# A nanobody against SSCRP: greasy strands and acidic neighbors

How do you cover a surface that is both greasy and acidic? Our target, an SSCRP protein from leotiomyceta fungi, offers strands where hydrophobic side chains lie among carboxylates and serines. Burying the first kind releases water, but burying the others costs energy unless they find new polar partners.

The target: MKTFTITTSLALLVATISAAPSSKRQFDVSVTFNGADGASYFQAFPADDSVQPITNPLSVSSISSPGGGFCSFFGADGSETVVIGDETSIVAPPQVQVSGSCQTE

The starting nanobody: DVQLQESGGGLVQAGGSLRLSCAASGSISLITVSGWWRQAPGKEREFVARIERDIPPRLADSVKGRFTISIDSAENTLALQMNRLKPEDTAVYYCFAVQGRRYWGQGTQVTVSS

Predicted complex (target, then binder):
Amino acid sequence: MKTFTITTSLALLVATISAAPSSKRQFDVSVTFNGADGASYFQAFPADDSVQPITNPLSVSSISSPGGGFCSFFGADGSETVVIGDETSIVAPPQVQVSGSCQTE
Amino acid sequence: DVQLQESGGGLVQAGGSLRLSCAASGSISLITVSGWWRQAPGKEREFVARIERDIPPRLADSVKGRFTISIDSAENTLALQMNRLKPEDTAVYYCFAVQGRRYWGQGTQVTVSS
Repeated sequence: MKTFTITTSLALLVATISAAPSSKRQFDVSVTFNGADGASYFQAFPADDSVQPITNPLSVSSISSPGGGFCSFFGADGSETVVIGDETSIVAPPQVQVSGSCQTE
Repeated sequence: DVQLQESGGGLVQAGGSLRLSCAASGSISLITVSGWWRQAPGKEREFVARIERDIPPRLADSVKGRFTISIDSAENTLALQMNRLKPEDTAVYYCFAVQGRRYWGQGTQVTVSS
């Protein structure tokens, strides 16, 4: 039997019609967490829907975003706060935040 | 298991109305945070409306005065009443809810013809 048979094994793209070469580029949403008496902290969240821990112990009463993201934040006492685009959203009741995620708006 | 299921989409003439519904199954509660967003072909996704516990509903400027969002907590369903529809409202409409994470429905097509 002869032997040599491999020639054209280049698979073509099939699902690469997915929208755009979607350079999920490293767009980060710089989020501000506001507490009492002017206390605040910042944390950047990649806009890729990954869940990021939040370890700052400040009790947070509102969360601000400069825009570009659809973000969700979860508090130690069960709060669930969304911040969509350029806005400030209330954390009710004020509490420590423990995780969050953002995706592109 | 489907966690969010939209219904009520369809074809409607400009100026007409549609009411979308989103039913949540399993342990997902729509009362805490839920809402709608939409995506037209070839366009980026766009926020439409949301409802949050103890906070007034928020709607996108492009739909204020025409769309209304509400929850039936007894049936655990979210509704979007869409009035005075325009061709630019044509899109797939997605329900979302936030409880521990973001949940999305499969989408329902709304087509507004002139």

Every structure and binding outcome here is computed, and none is measured. Numbering runs sequentially along each chain, without an antibody scheme.

At the start, the binder's framework and CDR3 cover target Phe70, CDR1 lies against target Glu80 and Val82, and CDR2 meets target Glu87. A script picks the changes, and each variant is compared with the template, the best design so far. Changed residues are always the binder's, and the partners I name for them are the target's.

## The strand carrying Glu80 and Val82

We begin with T32V+E52K+Q99R. Binder Thr32 rests on target Glu80, Glu52 grazes Val82, and Gln99 makes a backbone hydrogen bond to Glu80. The predicted call: binding is down. No reliable pose emerges, so we have no contacts to explain it.

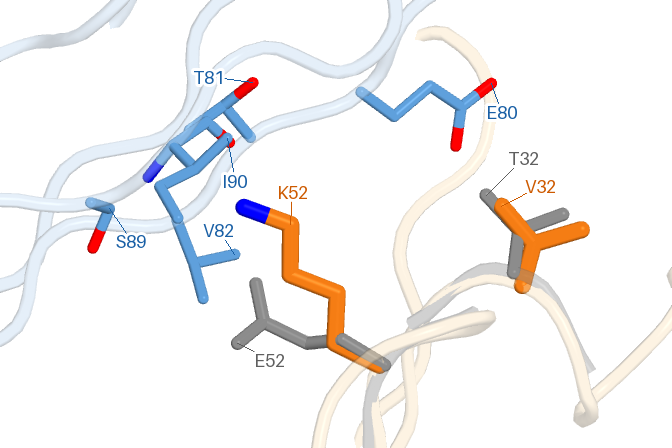
E52K and T32V overlaid on the template's pose near target Glu80, Val82 and Ser89, with old side chains gray, new ones orange and target residues blue. Only one of the repeated predictions is pictured each time, with dashes for its possible hydrogen bonds; the discussion ignores those that don't recur across predictions.

Next is T32S+E52I+V98P, again at Thr32 and Glu52, and also at Val98, which lies against target Phe74 and Val82. Once these are made, the binder is predicted to grip more loosely than the template. Its placement is uncertain. Proline lacks a backbone NH and may distort CDR3, though it is not tested alone.

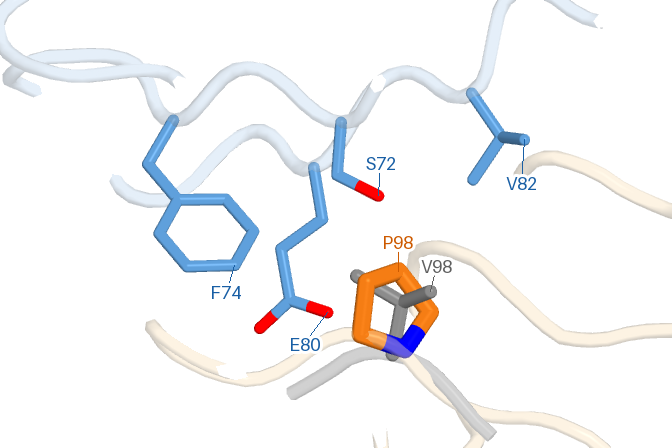
V98P beside target Phe74, Glu80 and Val82.

Now take T32V+S34V+E52K. Thr32 sits on target Glu80, Ser34 has no lasting partner, and Glu52 skims Val82. Predicted binding rises sharply, and this becomes the template.

The pose shifts. Binder Lys52 forms a salt bridge with target Glu87 and hydrogen bonds to Ser89 and the Val82 backbone, while Val32 covers both Glu80 and Val82. Binder Arg58 reaches the target's Ile84 backbone, Val98 trades Phe74 for Phe70, and Arg50 lets go of Val82 and Ser89. Replacing an acid with a base near Glu87 plausibly helps. Yet our opening variant also had T32V+E52K, so context matters: Val34, with no steady target contact, may support the loop from within.

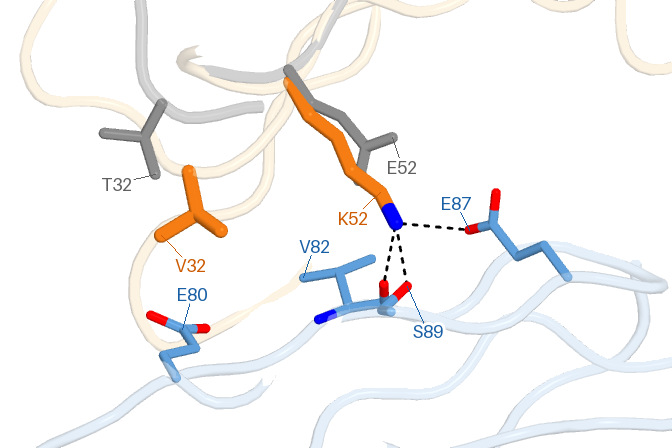
E52K and T32V in an overlay with target Glu80, Val82, Glu87 and Ser89.

## CDR2, CDR3 and their polar partners

In K52F+G100D+R101F, we change Lys52, with its bonds to target Val82, Glu87 and Ser89; Gly100, whose backbone bonds to Glu80; and Arg101, which brushes Glu80. With these installed, the binder is expected to prove far inferior. There is no dependable pose. Phenylalanine cannot supply lysine's polar bonds, and aspartate may repel Glu80.

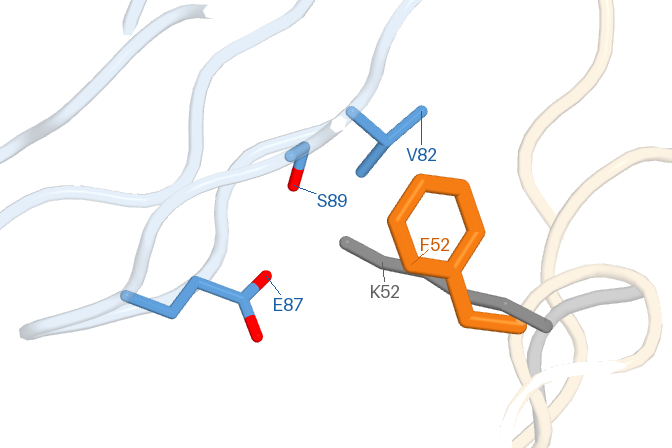
K52F overlaid on the template's pose beside target Val82, Glu87 and Ser89.

K52Y+R101Y+R102H revisits Lys52 and Arg101 and adds Arg102, which pairs with target Asp49, lies on Phe70 and Gln103, and hydrogen bonds to Ser72, Ser101, Gln103 and the Phe70 backbone. Against the target, this is predicted to be strongly unfavorable. The pose is unresolved, but tyrosine and a mostly neutral histidine would probably give up the salt bridges.

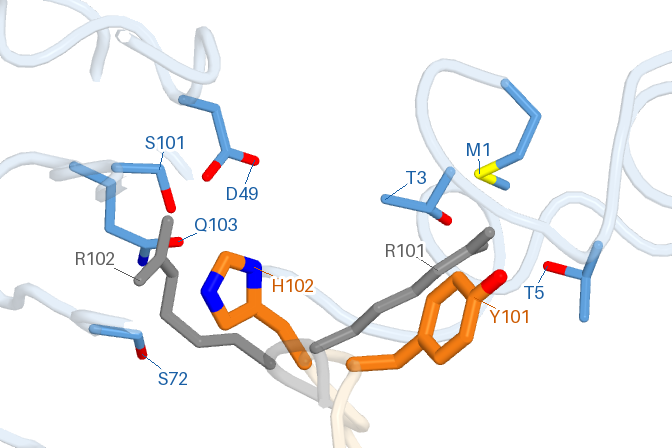
R102H and R101Y overlaid on the template's pose, with target Asp49, Ser72, Ser101 and Gln103.

Consider I31M+I55V+Q99R. Neither Ile31 nor Ile55 keeps a target contact, and Gln99 now only brushes target Glu80. The modelled complex seems more tightly bound, and all three changes go into the template. Met31 and Val55 stay clear of the target and Arg99 merely grazes Glu80, so the contacts do not explain the gain. Added positive charge near an acidic surface is one possibility.

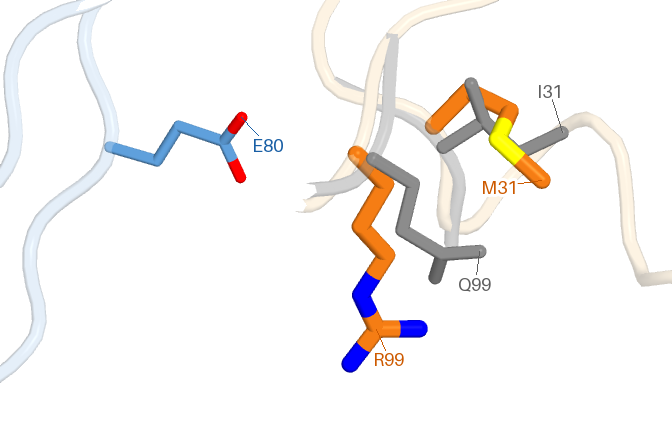
Q99R and I31M, shown with target Glu80.

Then comes S29D+V34M+K52A. Ser29 and Val34 have no steady partners, while Lys52 bridges to target Glu87. The predicted call: binding is far down. The binder finds no convincing placement. Alanine removes the lysine's bonds, and the added acid or bulkier methionine may compound that.

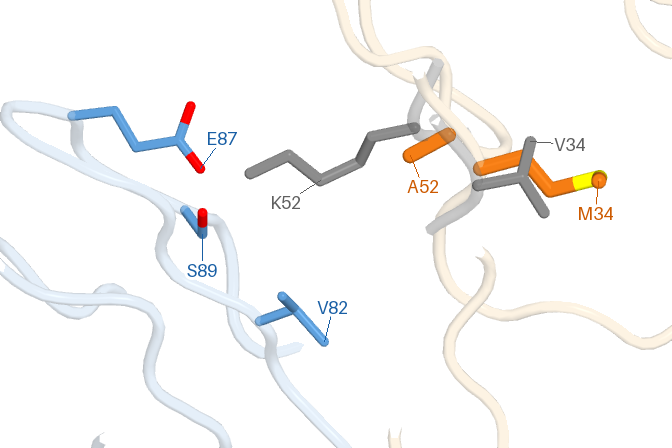
K52A and V34M, with target Val82, Glu87 and Ser89.

## Around Phe70, Ile84 and Glu87

R58G+F96Y+R99L changes Arg58, which bridges to target Glu87 and Glu105 and bonds to the Ile84 backbone; Phe96, which covers Phe70 and Ile84; and Arg99, at the edge of Glu80. Once these are made, the binder is expected to grip far more loosely than the template. No trustworthy pose results. Removing positive charge opposite an acidic face is a likely contributor.

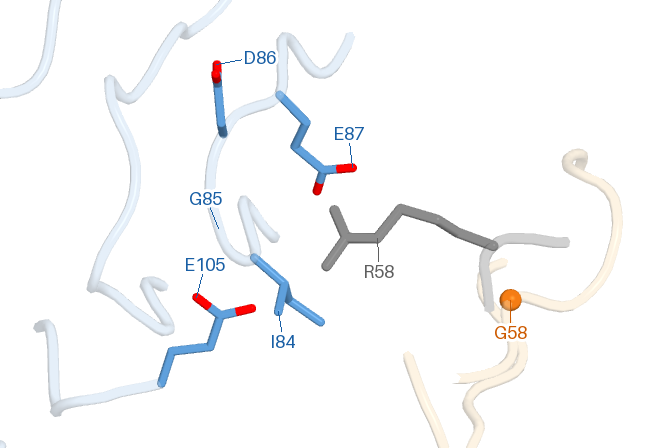
R58G beside target Ile84, Glu87 and Glu105.

We try V33I+R101F+R102H, where Val33 touches target Val82, Arg101 brushes Glu80, and Arg102 holds Asp49 and the nearby polar groups. Binding drops steeply, per the model. Binder Ile33 extends to target Ile84 while Arg50 loses its packing there, and Phe101 has no steady partner. His102 keeps Phe70 and Ser72 but loses Asp49, Ser101 and Gln103. That suggests this position needs reach and charge, though crowding at 33 may also count.

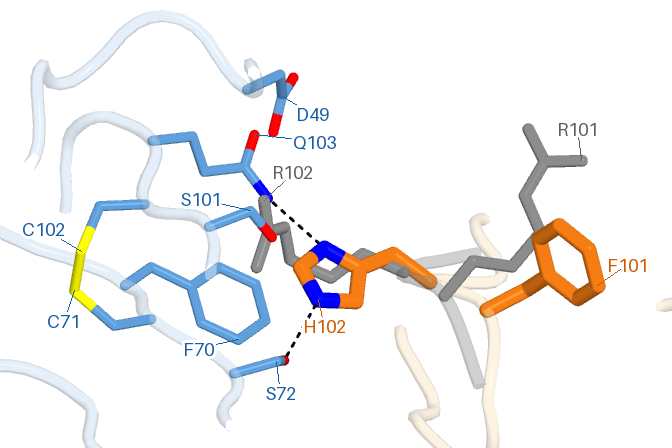
R102H and R101F, with target Asp49, Phe70, Ser72 and Gln103.

R58Y+F96Y+R102E alters Arg58 at target Glu87 and Glu105, Phe96 on Phe70 and Ile84, and Arg102 at Asp49. With these installed, the binder is predicted to be much inferior. The pose is uncertain, but in the template's arrangement Glu102 would face Asp49, presumably turning attraction into repulsion.

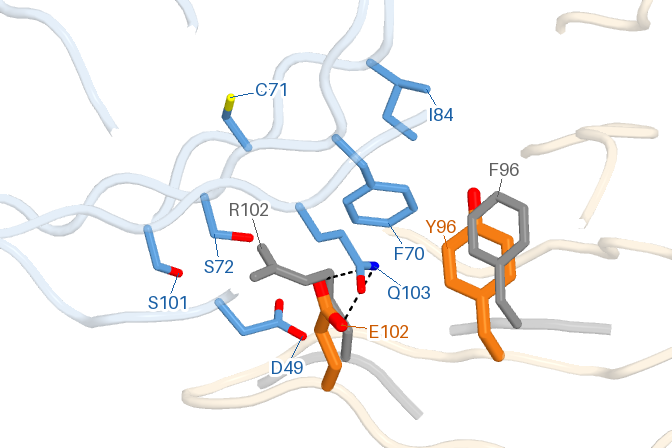
R102E and F96Y near target Asp49, Phe70 and Ile84.

In V32P+R58I+G100R, the outgoing residues are Val32 on target Glu80 and Val82, Arg58 between the glutamates, and Gly100, bonded to Glu80. The computed verdict is strongly unfavorable. Pro32 keeps its partners and Arg100 keeps the backbone bond while adding Phe74, but Ile58 holds nothing. The pose shifts: binder Val33 gains target Ile84, while framework Trp37, Arg45 and Phe47 lose Phe70, Thr104 and Ile84, respectively. The new contacts apparently cannot repay the lost salt bridges and framework seating.

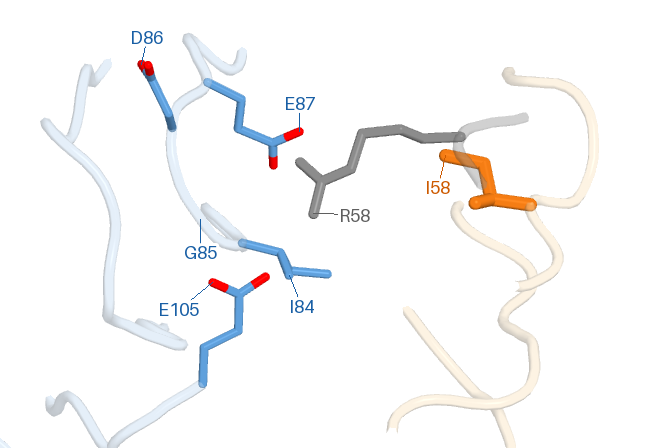
R58I beside target Ile84, Glu87 and Glu105.

F96I+G100E+R102H replaces Phe96 over target Phe70 and Ile84, Gly100 at Glu80, and Arg102 at Asp49. The predicted complex seems far more loosely bound. Without a settled pose we can only infer that an acid near Glu80 and a lost charge near Asp49 both hurt.

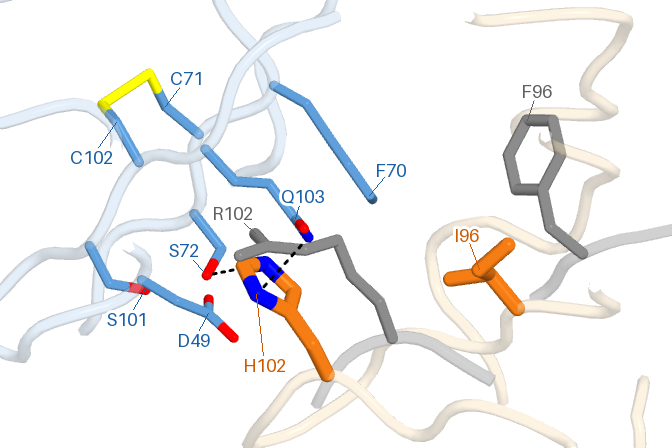
R102H and F96I with target Asp49, Phe70 and Gln103.

Now R50P+R58K+G100P. Arg50 lies on target Ile84 and shares Glu87 with Arg58, while Gly100 bonds to Glu80. The model's call: binding is far down. Pro50 only skims Ile84, Lys58 finds no steady partner, and Pro100 bonds through its backbone to Ser72 instead. The pose moves, with binder Phe47 taking over target Phe70 from Trp37 and Trp104. The prolines may reshape the binding face, so this is no clean test of lysine at 58.

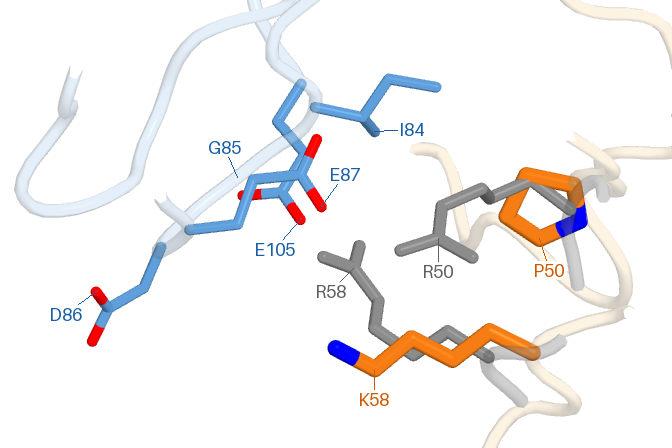
R58K and R50P near target Ile84, Glu87 and Glu105.

R50T+G100D+R101W changes Arg50, on target Ile84 and Glu87, along with Gly100 and Arg101, both by Glu80. Once these are made, the binder is predicted to hold on much more loosely. No clear pose forms. Again, bases leave and an acid arrives, probably a poor match for this surface.

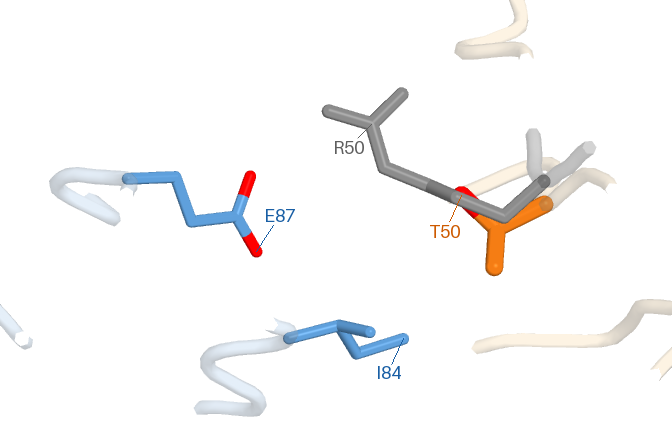
R50T beside target Ile84 and Glu87.

We try K52G+R58I+F96V. Lys52 and Arg58 both pair with target Glu87, and Phe96 covers Phe70 and Ile84. Modelled binding drops. Gly52 has no lasting contact, Ile58 just grazes Glu87, and Val96 retains only Phe70. Binder Trp37 and Phe47 also lose target Glu105 and Ile84, respectively. The missing salt bridges probably matter, but this milder loss suggests that R58I alone does not explain the earlier steep one.

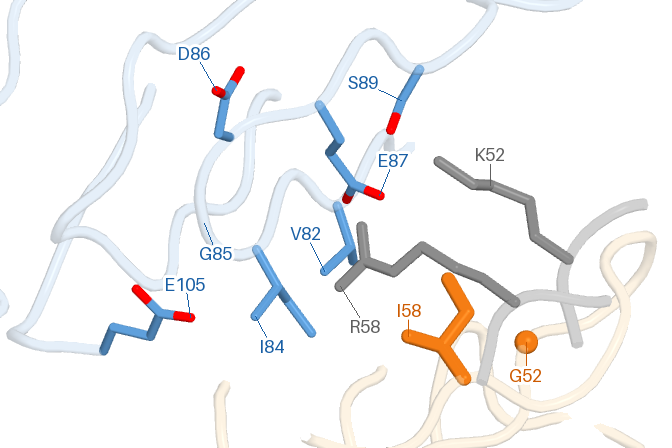
R58I and K52G with target Val82, Glu87, Ser89 and Glu105.

## CDR1 and the base of CDR3

S29P+V32T+K52G changes Ser29, which has no steady partner; Val32, on target Glu80 and Val82; and Lys52, at Val82, Glu87 and Ser89. With these installed, the binder is expected to prove inferior. Thr32 keeps the packing and adds a hydrogen bond to Glu80, but Gly52 holds nothing and binder Arg58 loses target Glu105. The added bond seemingly cannot replace the lysine's network.

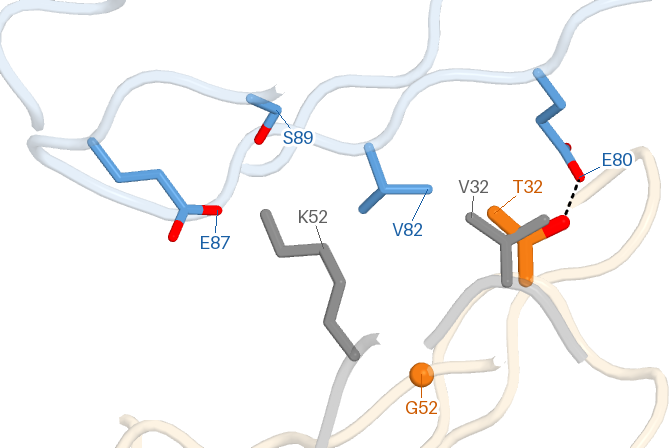
V32T and K52G near target Glu80, Val82, Glu87 and Ser89.

R58L+V98P+R102N replaces Arg58 at target Glu87 and Glu105, Val98 on Phe70 and Val82, and Arg102 at Asp49. The prediction is strongly unfavorable. No credible pose appears. Neutral side chains cannot make those salt bridges, and proline may again disturb CDR3.

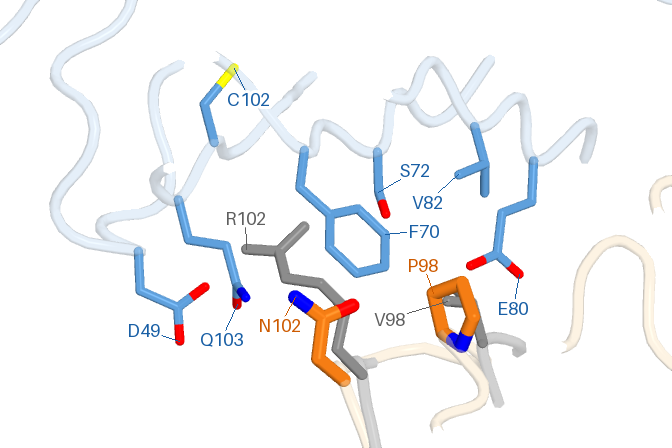
R102N and V98P overlaid on the template's pose, with target Asp49, Phe70 and Val82.

Take V33A+F96S+R102K. Val33 rests on target Val82, Phe96 on Phe70 and Ile84, and Arg102 pairs with Asp49. The modelled complex seems more tightly bound, and this becomes the template.

Ala33 still touches Val82, while Ser96 only brushes Phe70. Lys102 keeps the Asp49 salt bridge, the Ser101 bonding and the packing on Phe70 and Gln103; it adds Cys71, though the Ser72 bond goes. Binder Arg45 and Trp104 gain target Pro21, and Trp37 loses Glu105. Smaller side chains may let the surfaces settle together while the charge is preserved, but no single change can be credited.

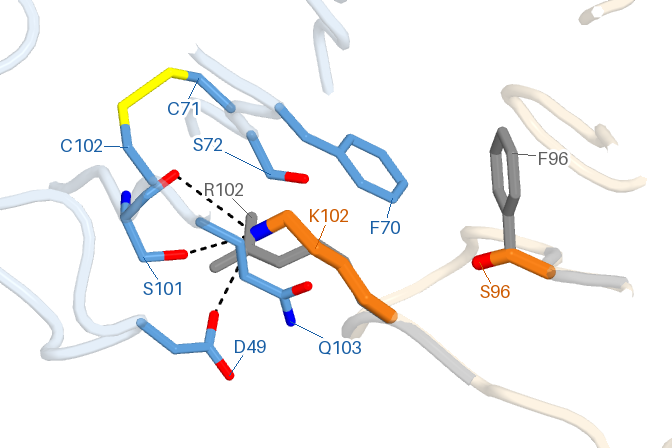
R102K and F96S in an overlay with target Asp49, Phe70, Cys71 and Ser101.

In V32L+A33V+G100S, we change Val32 on target Glu80 and Val82, Ala33 on Val82, and Gly100 at Glu80. The predicted call: binding is far down. All three replacements keep those contacts, although binder Lys102 loses target Cys71 and a hydrogen bond to Ser101. That hardly explains so large a fall. Added bulk, or the loss of glycine's backbone freedom, may be responsible.

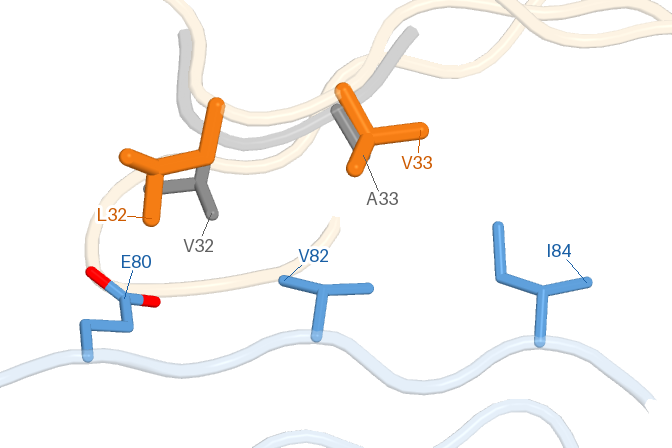
V32L and A33V beside target Glu80, Val82 and Ile84.

## What this surface asks for

The best design carries I31M+T32V+V33A+S34V+E52K+I55V+F96S+Q99R+R102K. It is predicted to bind far better than the start, with a confidently modelled interface.

Its sequence: DVQLQESGGGLVQAGGSLRLSCAASGSISLMVAVGWWRQAPGKEREFVARIKRDVPPRLADSVKGRFTISIDSAENTLALQMNRLKPEDTAVYYCSAVRGRKYWGQGTQVTVSS

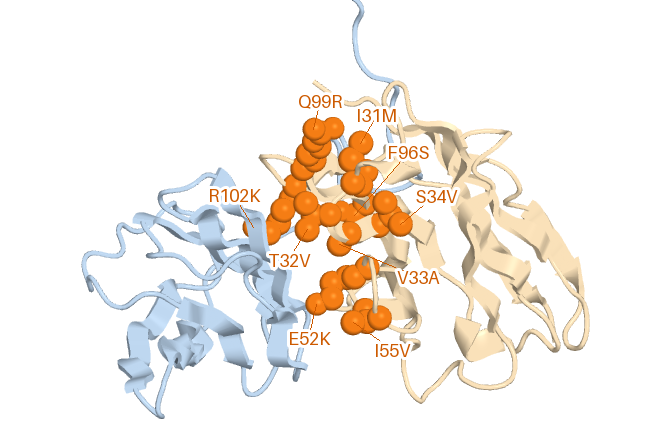
The whole final complex, with the target pale blue, the binder pale orange, and side chains that differ from the start as orange spheres.

The predictions favor a hydrophobic center bordered by long, positive side chains. In the center, binder Trp37, Phe47, Val98 and Trp104 cover target Phe70, Val82 and Ile84 between them, with compact Val32 and Ala33 also on Val82. Position 96 need not be aromatic. Framework Arg45, Tyr94 and Trp104 extend the interface to target Pro21.

At the border, they favor binder Arg50 and Lys52 facing target Glu87, Arg58 reaching Glu105 and the Ile84 backbone, and lysine or arginine at 102 facing Asp49. Binder Gly100 is best kept for its backbone bond to target Glu80, since every variant replacing it is predicted to bind far worse.

Because changes always come in groups, each preference remains an inference. With that caution, the predictions argue against neutralizing those basic positions, adding acids to CDR3, enlarging the side chains at 32 and 33, or putting proline into the contact loops.